# Designing a minibinder against a Brachionus glycosyl hydrolase

The target is a glycosyl hydrolase from Brachionus.

Target sequence: MKLFFIYLIVVISLKLSNSCEPPDCDRLDCGTCGNACCSLEFLLQPDPNTLNIMISSLLHNGGPDDHYKFVTSSDLRPYNISCNFILQGIHTTLVKKYNDTLNFAIFPETSQKYFQSRMRAFSISQIGGAYCDEGQNYKNLIYLIKNLNVEYIENHVAGCEPTPRR

Starting binder: QLKKSFSFDFNADDLTKDELIEQIKSKVEELENIDPDDAEVFAEIMEQLLALVKELPKLEKEEDDQ

Modelled complex:
Amino acid sequence: MKLFFIYLIVVISLKLSNSCEPPDCDRLDCGTCGNACCSLEFLLQPDPNTLNIMISSLLHNGGPDDHYKFVTSSDLRPYNISCNFILQGIHTTLVKKYNDTLNFAIFPETSQKYFQSRMRAFSISQIGGAYCDEGQNYKNLIYLIKNLNVEYIENHVAGCEPTPRR
Amino acid sequence: QLKKSFSFDFNADDLTKDELIEQIKSKVEELENIDPDDAEVFAEIMEQLLALVKELPKLEKEEDDQ
């Protein structure tokens, strides 16, 4: 009798995500379904300062789907730090309006002259309800980067794919 | 705000600008030296780095007030 209501409450969403409970929902893992976070590395043609401006501008303007927001950009060059820029943005999902945090670390790339920047990019869901979100964190990053319209190479992929639901 | 498996004790009132910069440099070095395929360690380091970096403007403002 009560088992059906208990099952329905669980299905509705309180614990549909990665099985976390507050305060554990600020987790630093990518979840069992494979995409509660996504970490990528890029080589990009623009220099770090130009790349910072381009990404910041795109975030300020809502990104490719108008659901991106700029949070902050920090220029580390005055402090003689090997990372030139740290950026943060947010993407809000369309249907359930959950926030994903986007973090970027931009380094000068000096091993060759054509790709002037190396960037580590990370997207993580801020709420445990992001379980099995069909690669939303990967989409958050790759849609943004594709919309820069610059030449890039995607070097490393961690936590982003595959989602086994196919 | 609470993290049971990961804790970063940070109090900007206890750091000078130079000490903050040195901690940022240390975190950047950790970021560059981790296995790029370990997304969970990367996420932890990035969160710590962002927390440190967000304190720079506060200490810059205090310096300007002198």

All structures here are computed, and each effect reflects a model's rating of the interface rather than a measurement.

## The ends of helix 2 and the target's loops

Trial 1 makes the substitution A39L in the binder's second helix, where Ala39 rests against the target's Ala158. The predicted effect is positive, and this design becomes the reference, the one that further trials build on and are compared with. Leu39 keeps Ala158 and adds the target's Cys30 and Gly159, probably filling space that a methyl group leaves empty.

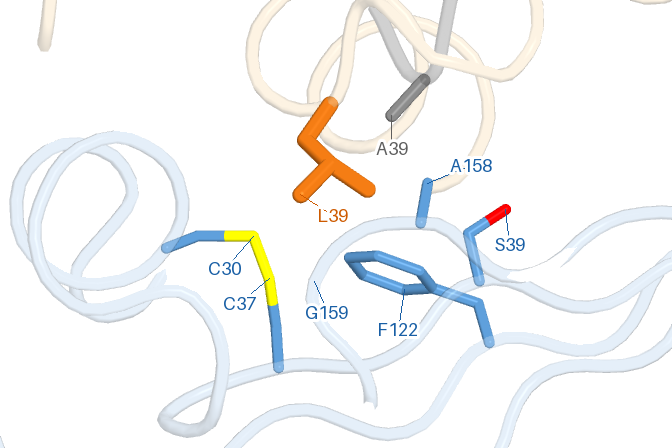
A39L near the target's Cys30, Ala158 and Gly159, with the old side chain gray, the new one orange and target residues blue. The close-ups each come from a single predicted structure, whose polar contacts are dashed; the text goes by what most predictions agree on, which may be fewer bonds.

Trial 2, I24L+L56K, changes binder residues that lie against the target's Ile81 and Tyr79, respectively. Predicted binding is greatly reduced. The binder can no longer be placed with confidence, so there are no new contacts to read. A charge at position 56 may disrupt a hydrophobic patch, though the reshaped side chain at 24 could also contribute.

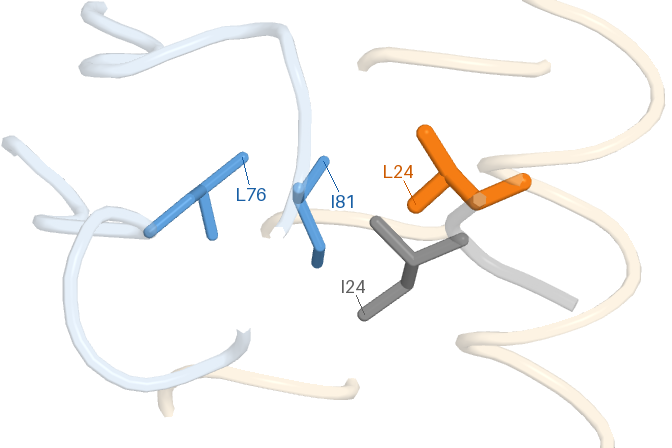
I24L laid onto the reference pose, beside the target's Leu76 and Ile81.

In trial 3, K25N+L31E, both substitutions fall in helix 1, where Lys25 touches the target's Ile81 and Leu31 its Phe107. The pair is computed to be strongly unfavorable. Asn25 still meets Ile81, while Glu31 trades Phe107 for a salt bridge to the target's Arg120. That ion pair apparently cannot repay the losses, which include a hydrogen bond from binder Glu32 to target Ser82.

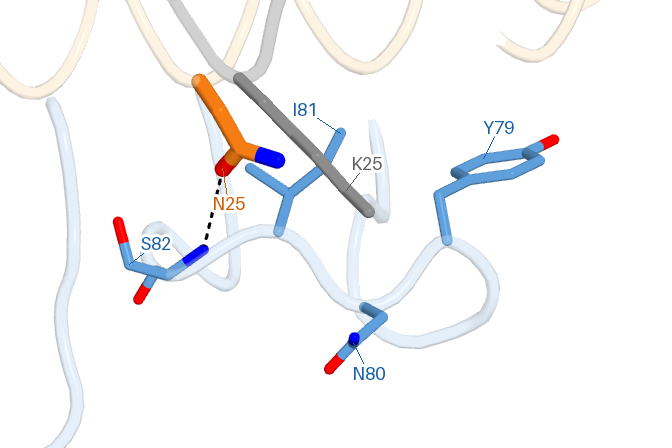
K25N beside the target loop from Tyr79 to Ser82.

Trial 4 tests E40R+L56F. In the reference, Glu40 has no stable partner and Leu56 leans on the target's Tyr79. The change is expected to reduce affinity. Arg40 reaches the target's Ser19 and Phe56 stays on Tyr79, but binder Val53 loses target Leu76, suggesting that the bulkier ring disturbs nearby packing.

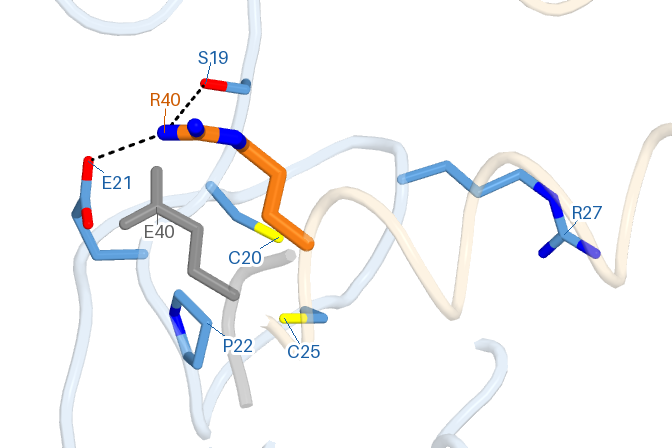
E40R with the target's Ser19, Glu21 and Arg27.

Trial 5, K17M+E60N, involves two neighbors of the target's Tyr79: Lys17 grazes it, and Glu60 lies against it and forms a hydrogen bond. Predicted binding is essentially unchanged, so the reference stays. Met17 makes no lasting contact and Asn60 only brushes the tyrosine, which implies that this hydrogen bond is worth little.

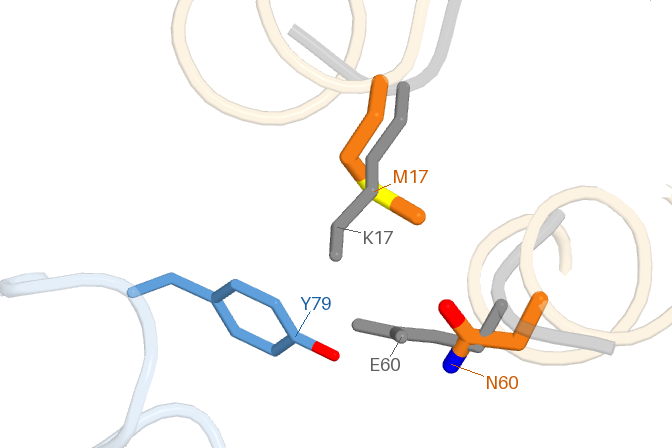
K17M and E60N around the target's Tyr79.

## The target's strands and the binder's helices

Trial 6 combines L2A+L50Y. Leu2 sits in a binder loop with no regular target contact, while Leu50 in helix 2 covers the target's strand residues Ile86, Gln88 and Asn103. The predicted effect is negative. Tyr50 forms hydrogen bonds to Asn103 and the target backbone at Leu87 and Phe104, yet the binder shifts and its Lys54 loses a hydrogen bond to Gln88. Accommodating the hydroxyl may cost more than its bonds return.

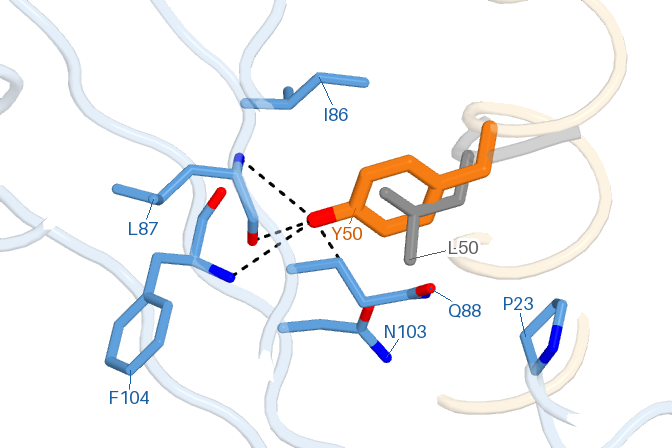
L50Y among the target's Ile86, Leu87, Gln88, Asn103 and Phe104.

Trial 7, L50F+E62L, replaces the same leucine along with Glu62, which has no consistent target partner. Predicted binding is improved, and both substitutions enter the reference. Phe50 retains the leucine's contacts and adds the target's Thr72 and Leu87, while Leu62 remains unengaged. Binder Glu40 also gains a hydrogen bond to the backbone of target Cys30. The Lys54 bond disappears here too, so its loss alone is unlikely to explain trial 6. The site seems to suit a ring without a hydroxyl, although neither trial isolates position 50.

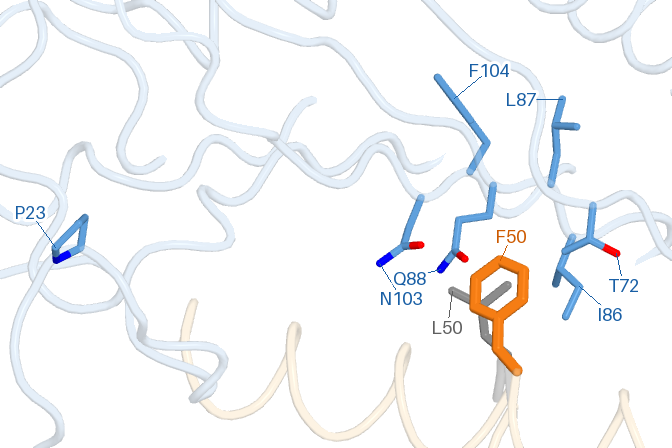
L50F among the target's Thr72, Ile86, Leu87, Gln88 and Asn103.

Trial 8 moves to helix 1 with K17D+V28L. Lys17 skims the target's Tyr79, and Val28 nestles against its Ile81 and Cys83. The result is computed to be highly unfavorable. No reliable binding arrangement emerges. Leucine may be too long for this spot, but the charge reversal at 17 cannot be ruled out.

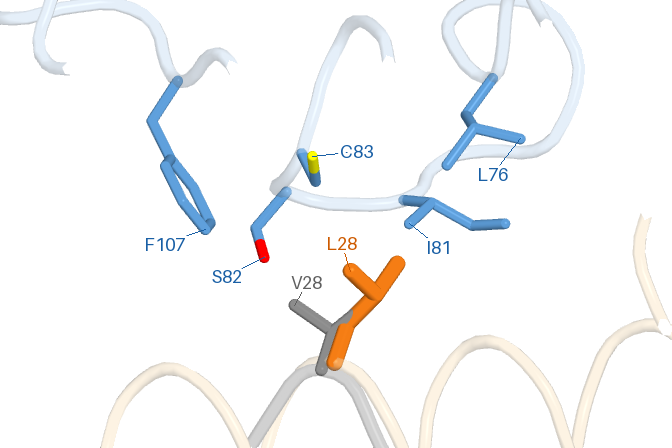
V28L with the target's Ile81, Cys83 and Phe107.

In trial 9, S7W+I21A, the loop residue Ser7 starts without a steady contact, whereas Ile21 rests on the target's Tyr79. The pair is expected to reduce affinity sharply. Trp7 finds no partner and Ala21 still touches Tyr79, so the contacts explain little. Alanine plausibly buries less of the ring or supports the binder's fold less well.

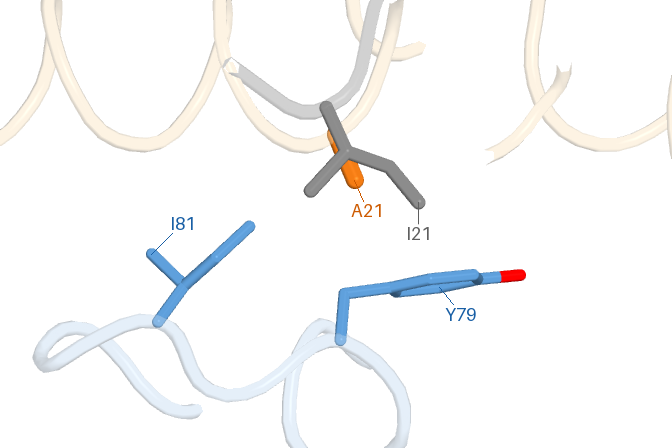
I21A next to the target's Tyr79 and Ile81.

Trial 10 introduces E19M+F42Y. Glu19 does not engage the target, while Phe42 lies on the target's Arg120 and Phe122. The predicted effect is about neutral, and neither substitution is kept. Met19 stays uninvolved, and Tyr42 holds both partners and adds the target's Ser39. The shared aromatic ring probably does the work.

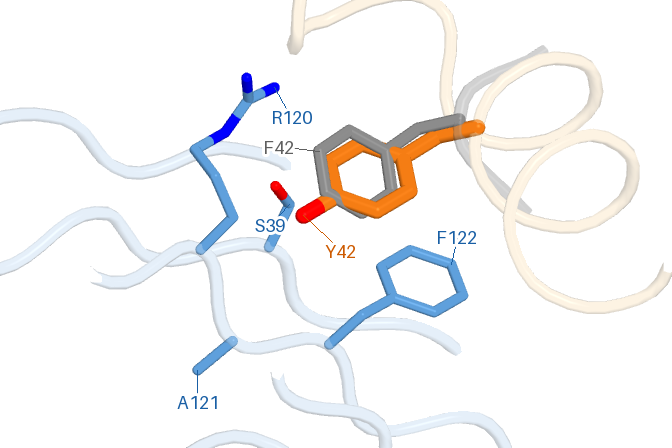
F42Y beside the target's Ser39, Arg120 and Phe122.

## Around the target's Tyr79 and Ile81

Trial 11 is the single substitution E60Q, at the glutamate hydrogen-bonded to the target's Tyr79. Predicted binding stays about the same, and the reference keeps Glu60. The binder shifts and Gln60 has no persistent contact. As in trial 5, the bond looks dispensable, perhaps because water can replace it.

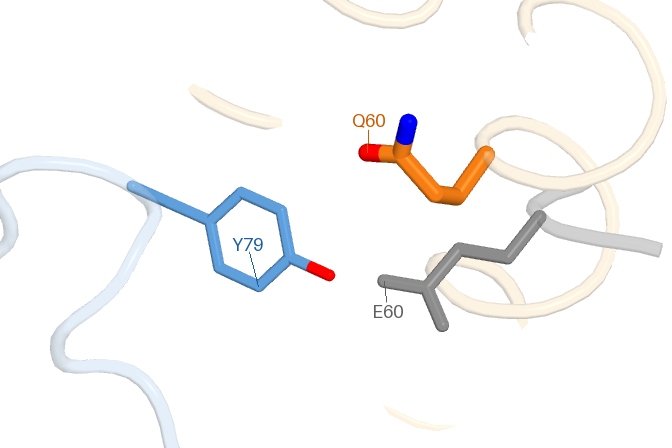
E60Q near the target's Tyr79.

Trial 12 applies L56F alone, again replacing the leucine that leans on the target's Tyr79. The predicted effect is strongly negative. Phe56 still meets the tyrosine, but the binder moves and its Ala43 loses the target's Leu28. This time the cost belongs to one substitution, and the likely cause is a rigid ring that fits only by displacing the helix.

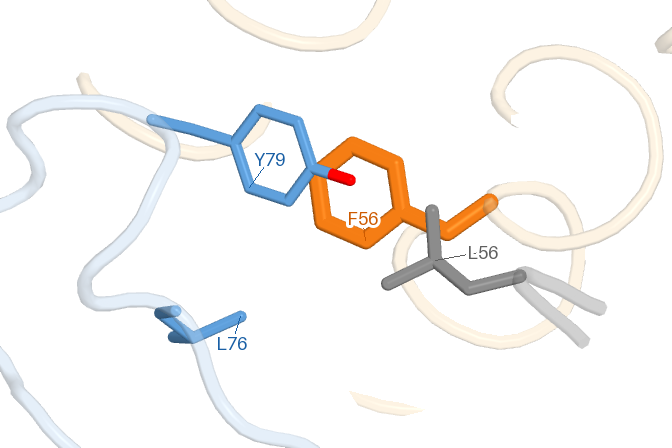
L56F with the target's Leu76 and Tyr79.

Trial 13, K17R+I24L, alters the lysine at the edge of the target's Tyr79 and the isoleucine on its Ile81. It is computed to be unfavorable. Both new residues keep those contacts, while distant binder Glu40 loses its hydrogen bond to target Cys30. The cause is unclear, though both designs carrying Leu24 fare poorly, hinting that isoleucine's branching matters.

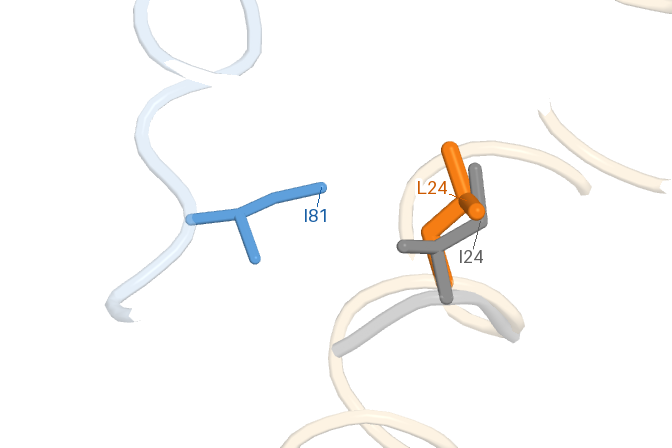
I24L against the target's Ile81.

## The central sheet and its rim

Trial 14 makes A43V+E44M in helix 2. Both original residues touch the target's Leu28, and Ala43 also meets its Phe122. Predicted binding is much reduced. Val43 keeps both partners, Met44 loses Leu28, and the binder shifts, separating its Glu40 from a hydrogen bond with target Cys30 and its Met46 from target Asn103. Valine may act as a wedge in a tight space, and it is also a poorer helix former than alanine.

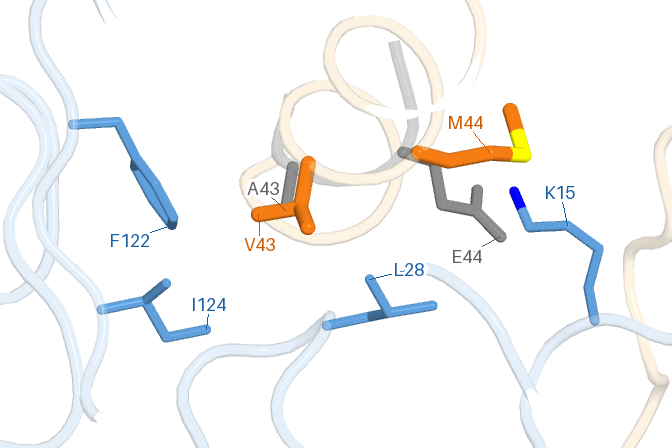
A43V and E44M near the target's Leu28, Phe122 and Ile124.

Trial 15, L2V+Q23M, changes two binder residues without stable target contacts. Expected affinity is about the same, and the reference stands. Val2 now touches the target's Asp26, while Met23 remains unengaged. A contact from a presumably mobile chain end seems to add little.

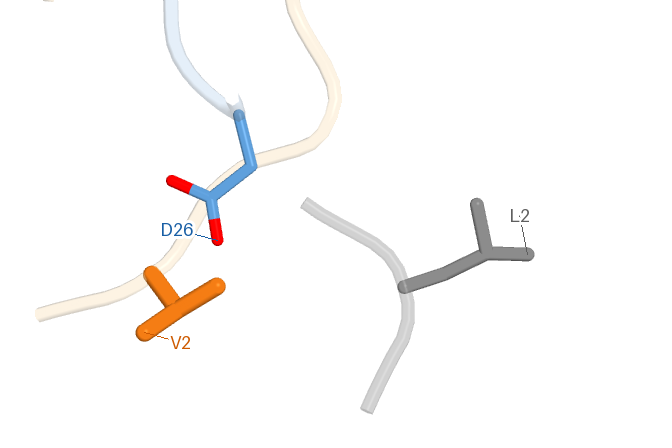
L2V near the target's Asp26, with the old binder laid onto the new pose.

Trial 16 tests E40D+M46W. Glu40 bonds to the backbone of the target's Cys30 but sits close to its Asp29, another negative charge, and Met46 touches the target's Asn103. The pair is expected to enhance affinity and becomes part of the reference.

Trp46 spreads across the target's Asn103, Phe104, Ala105, Arg120 and Phe122. Asp40 keeps the backbone bond and still touches Asp29, without the close approach of charges. The binder resettles: its Leu31 and Glu32 gain backbone hydrogen bonds with Arg120 while giving up, respectively, target Phe107 and Ser82. Broader coverage of the sheet and less repulsion could both help, and the trial does not separate them.

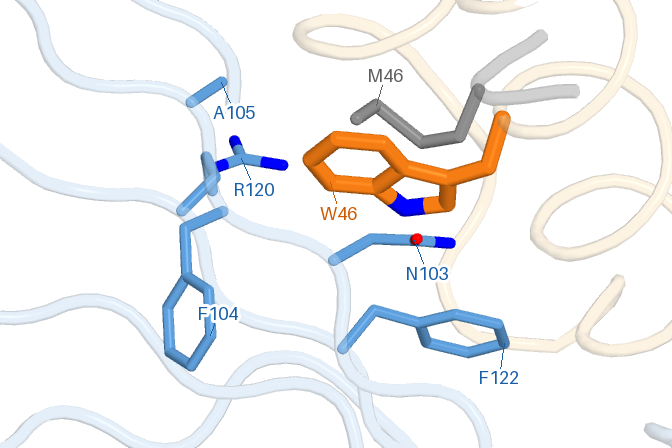
M46W over the target's Asn103, Phe104, Ala105, Arg120 and Phe122.

Trial 17, V53M, replaces a valine seated against the target's Leu76 and Ile86. The predicted effect is negative. Met53 keeps only Leu76, and binder Lys17 and Glu60 no longer nestle against target Tyr79. A compact, branched side chain probably fits this gap better than a long, flexible one.

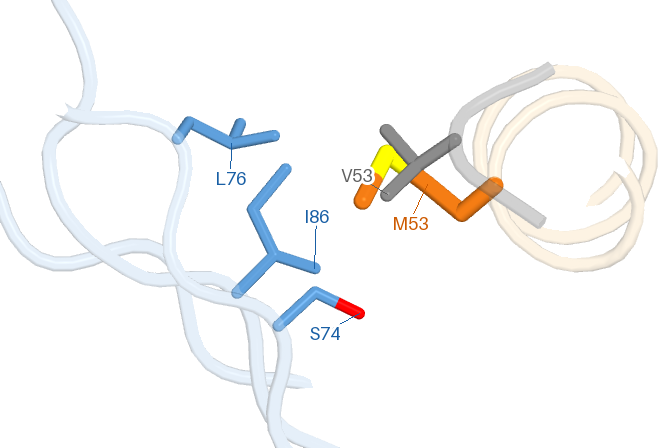
V53M with the target's Ser74, Leu76 and Ile86.

Trial 18 makes A43S, where the alanine now rests on the target's Phe122. Predicted binding is effectively unchanged, so Ala43 stays. Ser43 lightly brushes the target's Leu28, Phe122 and Ile124. Together with trial 14, this suggests that small size matters more here than polarity.

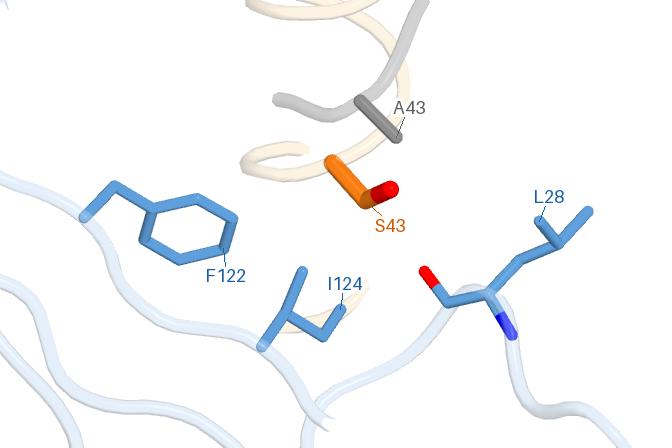
A43S beside the target's Leu28, Phe122 and Ile124.

## The whole interface

The best design carries A39L+E40D+M46W+L50F+E62L. Its predicted binding is greatly improved over the start, and its interface is modelled with confidence.

Final binder: QLKKSFSFDFNADDLTKDELIEQIKSKVEELENIDPDDLDVFAEIWEQLFALVKELPKLEKLEDDQ

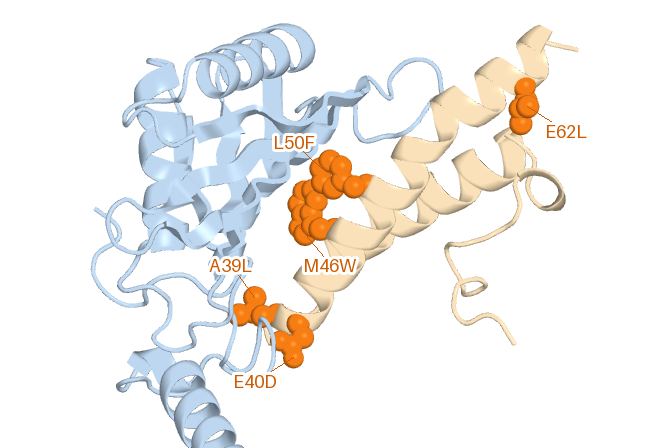
The final complex, with the target pale blue, the binder pale orange and side chains that differ from the start as orange spheres.

The predictions favor a binder whose second helix lays large hydrophobic side chains across the target's strands. Leucine at 39 reaches the target's Cys30 and Ala158, an aromatic ring at 42 meets its Phe122, tryptophan at 46 spans its Asn103 and Arg120, and phenylalanine at 50 covers its Ile86 and Gln88. A short acidic residue at 40 appears to suit the target backbone at Cys30. Among the gains, only Leu39 is tested alone, and Leu62 may simply be a passenger.

Elsewhere, the predictions favor preserving shape: a small residue at binder position 43, valine at 53 and leucine at 56. Paired substitutions suggest also keeping the binder's Ile21, Ile24 and Val28 along the target loop from Tyr79 to Cys83, and Leu31 just beyond them. The hydrogen bond from binder position 60 appears optional.

The clearest things to avoid in the binder are phenylalanine at 56 and methionine at 53, followed, less certainly, by charges at 31 or 56, valine at 43 and tyrosine at 50. On this surface, the predictions favor snug nonpolar packing over extra polar bonds that come at its expense.